# Designing a minibinder for odorant binding protein 1 from Coccoidea

Target sequence: MTILAYVLIKGDAILGSEENRIKTIYAKCKQETQIDENEMNSFKNMELPSSSKGKCMMGCLMREASILVNGKFNKDGATKVAERYYASRQDDMEKARQVIDTCEKQVENETEECEIASKIATCVIEQAQTVGLNSVPQG

Starting binder: DEEEDEEDDFLRLMLELARDMVRVLPSLEELSPEEVAEKFQEAAMRAVAEYAARHGLPPPHPPPGHNPRILAFINFLMLIVAGILANN

Co-folded model of the target and the binder:
Amino acid sequence: MTILAYVLIKGDAILGSEENRIKTIYAKCKQETQIDENEMNSFKNMELPSSSKGKCMMGCLMREASILVNGKFNKDGATKVAERYYASRQDDMEKARQVIDTCEKQVENETEECEIASKIATCVIEQAQTVGLNSVPQG
Amino acid sequence: DEEEDEEDDFLRLMLELARDMVRVLPSLEELSPEEVAEKFQEAAMRAVAEYAARHGLPPPHPPPGHNPRILAFINFLMLIVAGILANN
Repeated sequence: MTILAYVLIKGDAILGSEENRIKTIYAKCKQETQIDENEMNSFKNMELPSSSKGKCMMGCLMREASILVNGKFNKDGATKVAERYYASRQDDMEKARQVIDTCEKQVENETEECEIASKIATCVIEQAQTVGLNSVPQG
Repeated sequence: DEEEDEEDDFLRLMLELARDMVRVLPSLEELSPEEVAEKFQEAAMRAVAEYAARHGLPPPHPPPGHNPRILAFINFLMLIVAGILANN
């Protein structure tokens, strides 16, 4: 048993618990928003939702991820998640901070959580492409 | 309800991303930044390939860069999943 094999086996044990948490949050958010299969179609097509319930589904997921807190965009939470992606690539982390700062400003006057979620998701996707972040961190 | 979740492509995508992140996280402290980026790229490519297979679309060759909005959506979804995992 190598150290790597031990780490992989331990990761699989943790995986079961984390998958159950994802399933629980997914079910909670579907119940909270009352979203149906037609309104889930944008997510299933890997597109941002345009419907009210779709936006609220995204908002619920982002709240559970601490990207939204108290119905508002949580800049510190988003920054911590970005740091896990870009910790060793200072240029990419600076671009990520720029995206986060830009998108915070775009929602600063928005009061509705579901609209904040929609605008943040749209803004992050567009600004990441604009500043040159790849969709997956790479060299 | 878990049985209702088996047919949901979006939940399946979230679970696939979570699975890949959990398997990478224990080894991230031992990997170079380039190796970490490579692992996350592989997770995104797998998610896009599985989505394409389920919907009868051709698999991506090489990276799924021809539709940058889909890659950006998956990357954003990875941020959501990572945030959920980190909160606990």

Every effect described here rests on how a predicted interface is rated, so structures and outcomes alike are computed rather than measured.

## V22G + P33F

Problem: What happens when the binder loses a side chain in helix 1 and gains a ring in helix 2?

Solution: Predicted binding is about unchanged. Binder V22 rests against target I14, L15 and E18, whereas glycine only grazes V7 and G11. F33 brushes target S88, where proline sat snugly. Neither original contact seems essential. The starting binder remains the parent, the best design so far and the basis for the next swaps.

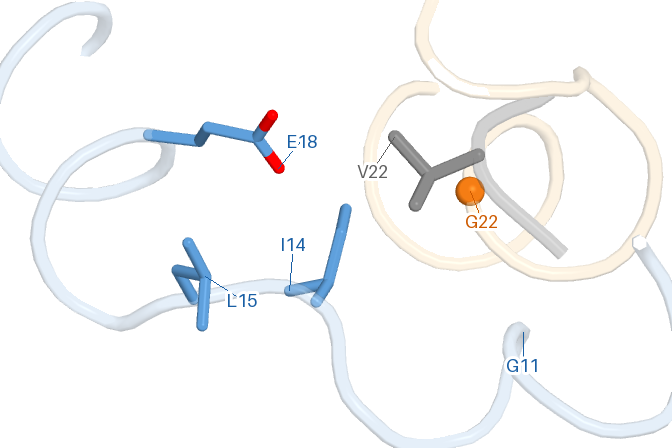
V22G near target G11, I14, L15 and E18, with the old side chain gray, the new one orange and target residues blue. Throughout, dashed lines are the polar contacts of just the one model drawn; the description keeps to bonds found in a majority of the models.

## L11V + F73M

Problem: How do a shorter side chain in helix 1 and a flexible one in helix 3 fare?

Solution: The predicted effect is neutral, and the parent stays. V11 keeps leucine's contacts with target K23 and Y26. In a shifted pose, M73 lies against target F43 and M46, where phenylalanine covered M46, E47 and L48. Both swaps remain hydrophobic, which may explain the tolerance.

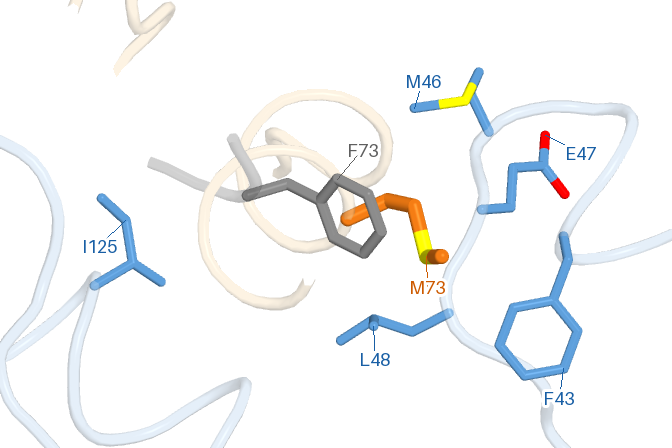
F73M with target F43, M46, E47, L48 and I125.

## A37L + L77M

Problem: What comes of exchanging hydrophobic residues in helices 2 and 3?

Solution: The pair is predicted to improve binding, and this design becomes the parent. Binder A37 touched target P137, but neither new side chain has a steady partner. The pose moves: binder R69 gains a salt bridge to target E47, and binder A72 trades target I125 for L48. The benefit may come indirectly from this repositioning, and neither swap can be credited alone.

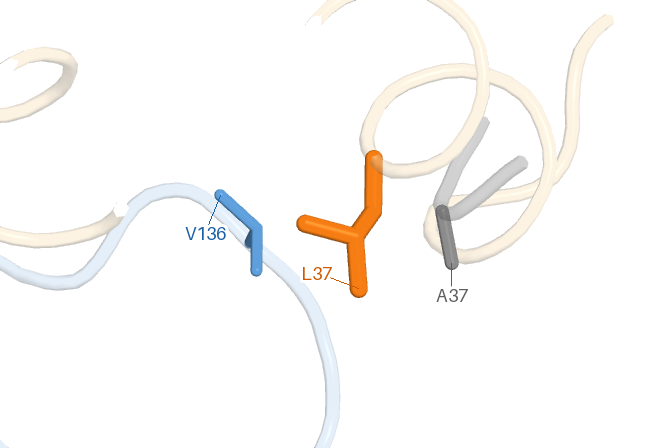
A37L near target V136, with the old binder laid onto the new pose.

## I70V + A86Y

Problem: Does trimming one end of helix 3 and enlarging the other matter?

Solution: Predicted binding hardly moves, so neither swap is kept. V70 meets target M46 just as isoleucine did. Y86 lies against target R84, which alanine only skimmed. Aromatic rings often pair well with arginine, but this added contact brings no net gain.

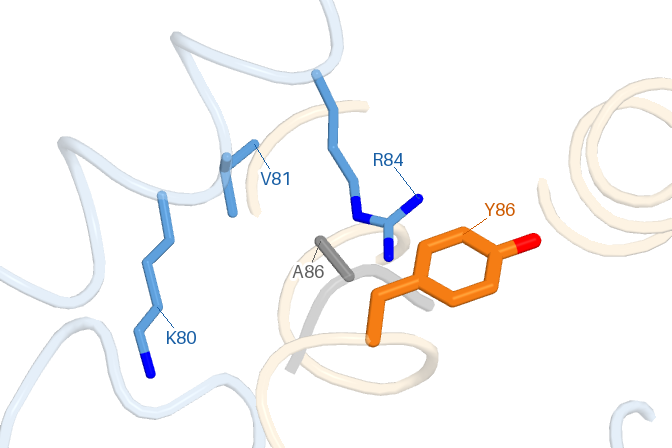
A86Y with target K80, V81 and R84.

## M14Q + A72I

Problem: What if helix 1 becomes more polar and helix 3 more hydrophobic?

Solution: The predicted effect is strongly negative, and the parent stands. Binder M14 sits on target I22, while glutamine loses that contact and just brushes Y26. Position 72 moves from target L48 to I125 and Q129. As the pose shifts, binder F10 also loses target M40 and L61. A polar amide may suit this greasy patch poorly, though the branched I72 could share the blame.

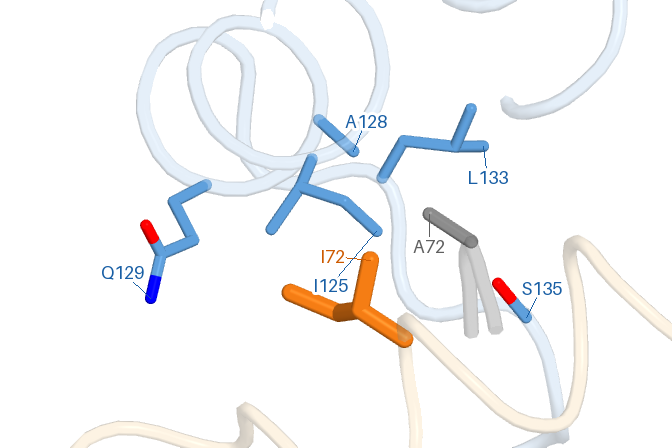
A72I with target I125, A128, Q129, L133 and S135, the old binder laid onto the new pose.

## N75T + I80V

Problem: How does helix 3 respond to two compact, branched side chains?

Solution: There is little predicted change, and the parent is retained. T75 keeps asparagine's contact with target I125 and adds V124. V80 holds target L61 but no longer reaches M62. A small gain may offset a small loss, or both may be unimportant.

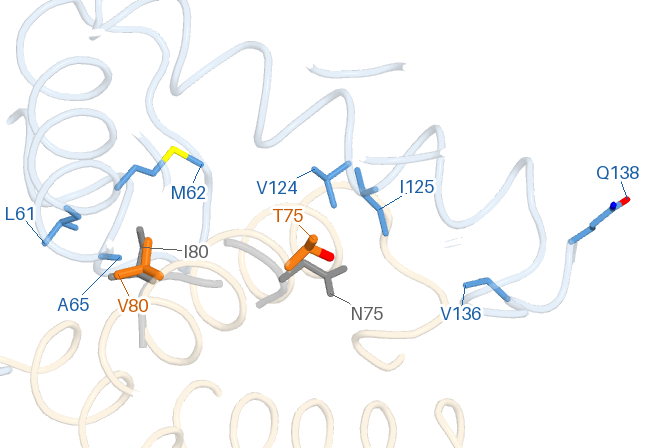
I80V and N75T with target L61, M62, A65, V124, I125, V136 and Q138.

## P33E + F73I

Problem: What do an acid in helix 2 and an isoleucine in helix 3 do?

Solution: Together they are predicted to impair binding severely, and both are dropped. In the parent, binder P33 touches target R89, and binder F73 covers target F43, M46 and E47. The variant has no reliable pose, so its contacts cannot explain the result. Methionine was tolerated at 73, so isoleucine's branching near the backbone is one suspect, but P33E cannot be excluded.

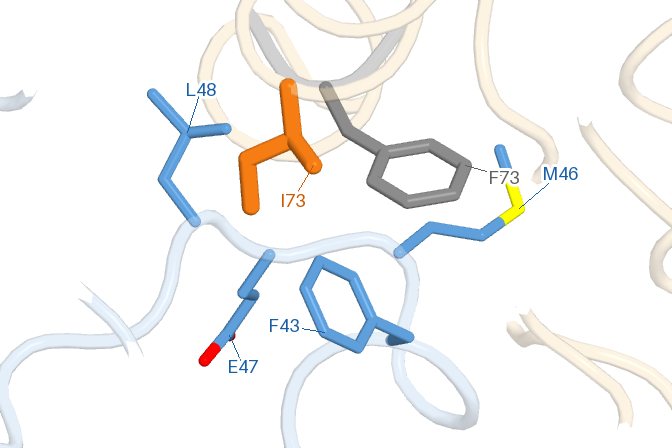
F73I laid onto the parent's pose, with target F43, M46, E47 and L48.

## A72R + I74V

Problem: How does helix 3 fare with a long, charged residue and a smaller hydrophobic one?

Solution: The predicted effect is positive, and both swaps enter the parent. Where alanine touched target L48, R72 lies along I125. Arginine's hydrocarbon stem can cover a nonpolar surface while its charged tip stays near water. Position 74 has no steady contact before or after, making R72 the likelier contributor. Still, I72 also reached target I125 in a design that fared poorly, so that contact alone guarantees nothing.

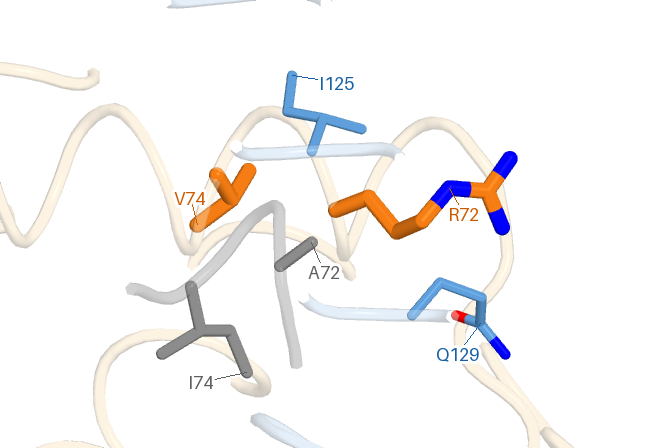
A72R and I74V near target I125 and Q129, with the old binder laid onto the new pose.

## P26E + L37S

Problem: What follows from placing polar residues in helices 1 and 2?

Solution: Binding is predicted to improve, making this design the parent. The contacts do little to explain why. E26 only grazes target G11, where proline had no steady partner, and S37 skims target R89 and D92 as leucine did. Removing a helical proline and an exposed greasy side chain might help the binder's own fold.

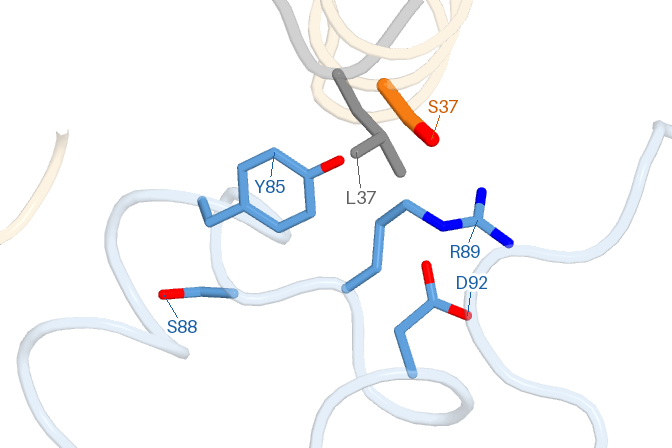
L37S with target Y85, S88, R89 and D92.

## D9P + V22A

Problem: What is the effect of a proline early in helix 1 and an alanine further along?

Solution: It is negative for predicted binding, so the parent is unchanged. P9 still touches target K44 but lacks aspartate's complementary charge. A22 keeps target E18 and loses L15. Since an earlier parent tolerated glycine at 22, the lost charge or stiffer backbone at 9 looks the likelier cause.

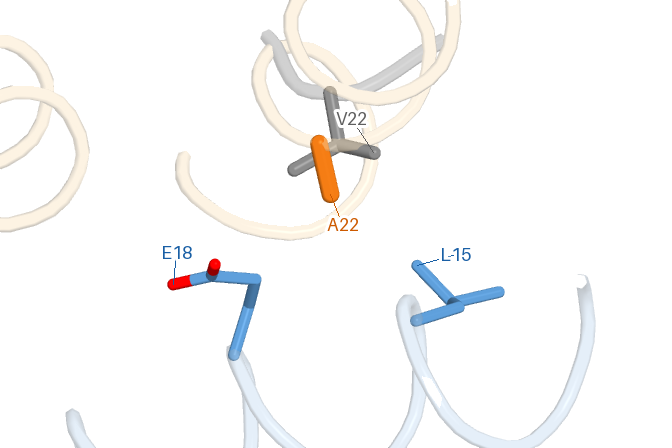
V22A with target L15 and E18.

## L11E + G83A

Problem: How do a new charge in helix 1 and an extra methyl group in helix 3 play out?

Solution: These swaps are predicted to impair binding and are set aside. E11 still lies against target K23 and Y26, but offers a less hydrophobic surface than leucine or the tolerated valine. A83 presses on target A65 and I67, where glycine made only glancing contacts nearby. Either could drive the pose shift, which separates binder D9 from target K44 and binder L13 from target M46.

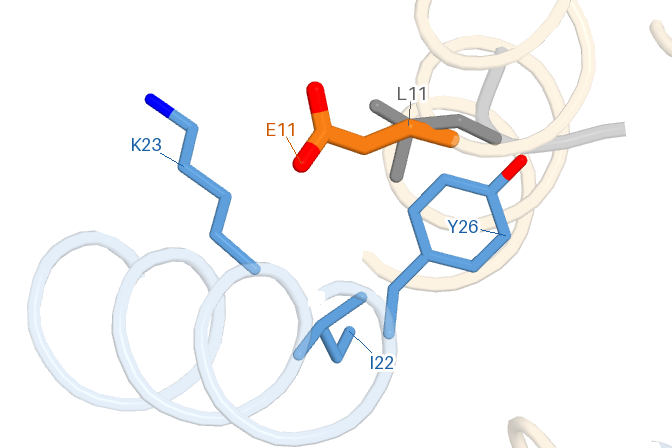
L11E with target I22, K23 and Y26.

## D8M + I80L

Problem: What happens with a methionine in the opening loop and a leucine in helix 3?

Solution: Predicted binding falls sharply, and the parent stays. In the parent, binder D8 hydrogen-bonds to target Y26, and binder I80 nestles against target L61 and M62. The variant's placement is too uncertain to read. Methionine cannot replace aspartate's hydrogen bond, and leucine branches differently from isoleucine and the tolerated valine, so either swap could be responsible.

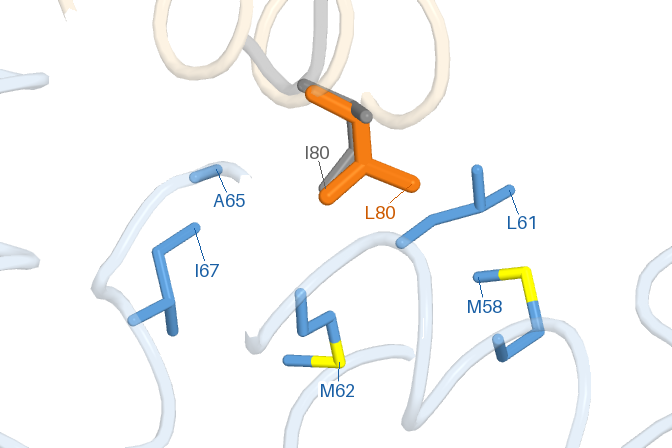
I80L with target M58, L61, M62, A65 and I67.

## V22H + F76W

Problem: How are larger rings in helices 1 and 3 received?

Solution: The predicted effect is strongly negative, so neither is adopted. Binder F76 fits among target M58, M62, A121, V124 and I125. Tryptophan keeps M58 and A121 but trades the others for F43, L48 and L61 as the pose shifts. H22 touches target I14 and L15 instead of L15 and E18. The larger ring at 76 may fit the pocket poorly, although histidine's part is unresolved.

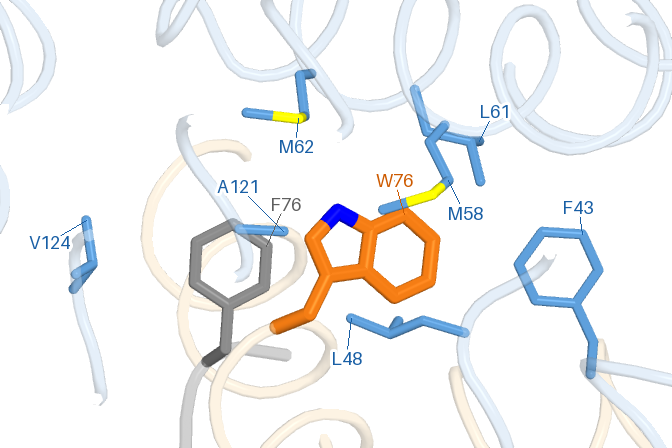
F76W with target F43, L48, M58, L61, M62, A121 and V124.

## Y51W + L79Y

Problem: What do bulkier aromatics at 51 in helix 2 and 79 in helix 3 bring?

Solution: The design is about level with the parent in predicted binding and is not carried forward. W51 keeps tyrosine's contacts with target N45 and M46 and adds a hydrogen bond to the K44 backbone. Y79 retains target V81, gives up Y85, and reaches I67, A78 and A82, hydrogen-bonding to the A78 backbone. Both sites seem to have room, yet more contacts need not mean a better design.

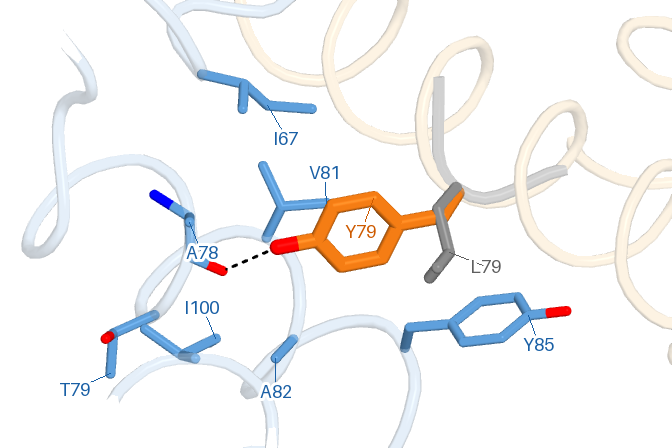
L79Y with target I67, A78, T79, V81, A82, Y85 and I100.

## D8Q + F76L

Problem: What results from a neutral amide in the opening loop and a leucine at 76?

Solution: The swaps are predicted to impair binding greatly and are discarded. Q8 loses the hydrogen bond to target Y26. L76 reaches only target L48 and M58, leaving M62, A121, V124 and I125 behind, which suggests an underfilled pocket. Binder E3 and E6 also approach target E37, where like charges may repel. The individual costs cannot be separated.

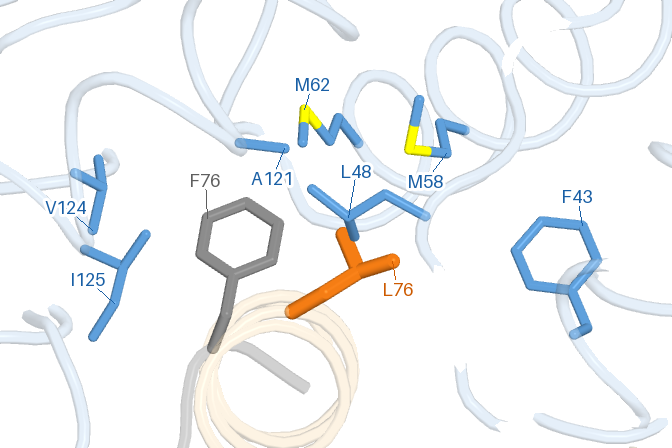
F76L with target F43, L48, M58, M62, A121, V124 and I125.

## D9N + L25V

Problem: How much do two conservative swaps in helix 1 matter?

Solution: Their predicted effect is large and negative, leaving the parent in place. N9 loses aspartate's contact with target K44, while V25, like leucine, hardly reaches target R84. Binder F76 also slips off target I125. Both replacements of D9 remove a negative charge beside a lysine, a plausible shared cause, though valine's weaker helix preference could contribute here.

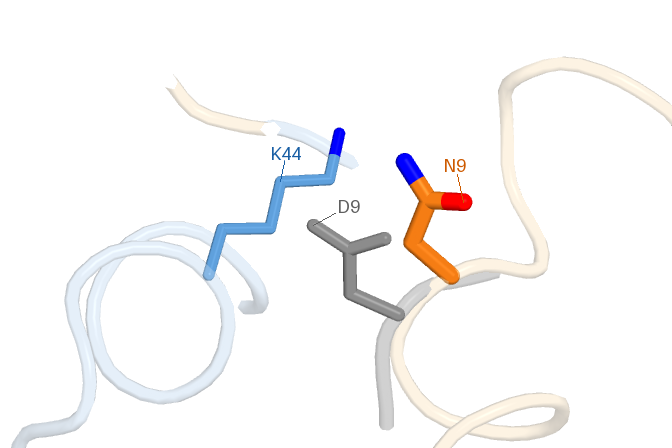
D9N with target K44.

## What the predictions favor

The best design comes from the P26E + L37S step. Relative to the start it carries P26E + A37S + A72R + I74V + L77M, and it has much better predicted binding and a confidently modelled interface.

Final binder: DEEEDEEDDFLRLMLELARDMVRVLESLEELSPEEVSEKFQEAAMRAVAEYAARHGLPPPHPPPGHNPRILRFVNFMMLIVAGILANN

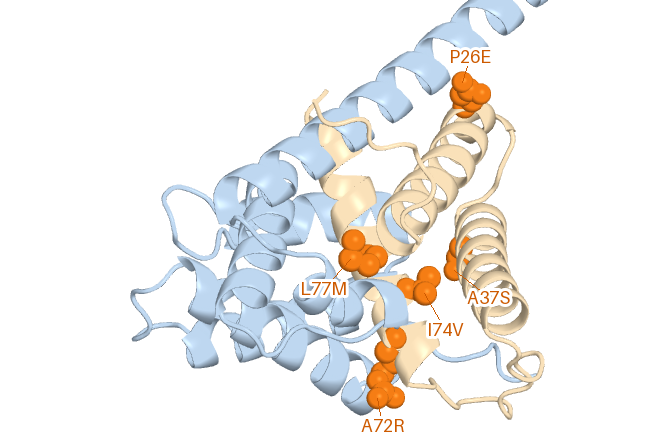
The final complex, with the target pale blue, the binder pale orange and side chains that differ from the start as orange spheres.

The predictions favor a hydrophobic core on binder helix 3. Phenylalanine at 76 fits the pocket around target M58, M62, A121, V124 and I125. Isoleucine or valine suits 80, beside target L61, and phenylalanine or methionine suits 73, beside target M46. In the final model, binder R72 lies on target I125 and hydrogen-bonds to Q129. Binder I84, never varied, sits among target I22, I25, E64 and A65.

On helix 1, the predictions favor nonpolar residues at 10, 11 and 14, covering the region around target I22, Y26 and F43. They also favor aspartates at binder 8 and 9, beside target Y26 and K44. Polar residues suit the peripheral positions 26 and 37, while 51, 79 and 86 accept larger aromatics without a clear gain.

The changes to avoid are resizing F76, removing either aspartate and making 11 or 14 polar, with caution also warranted for F73I and I80L. Because swaps always came in pairs, each of these preferences is an inference.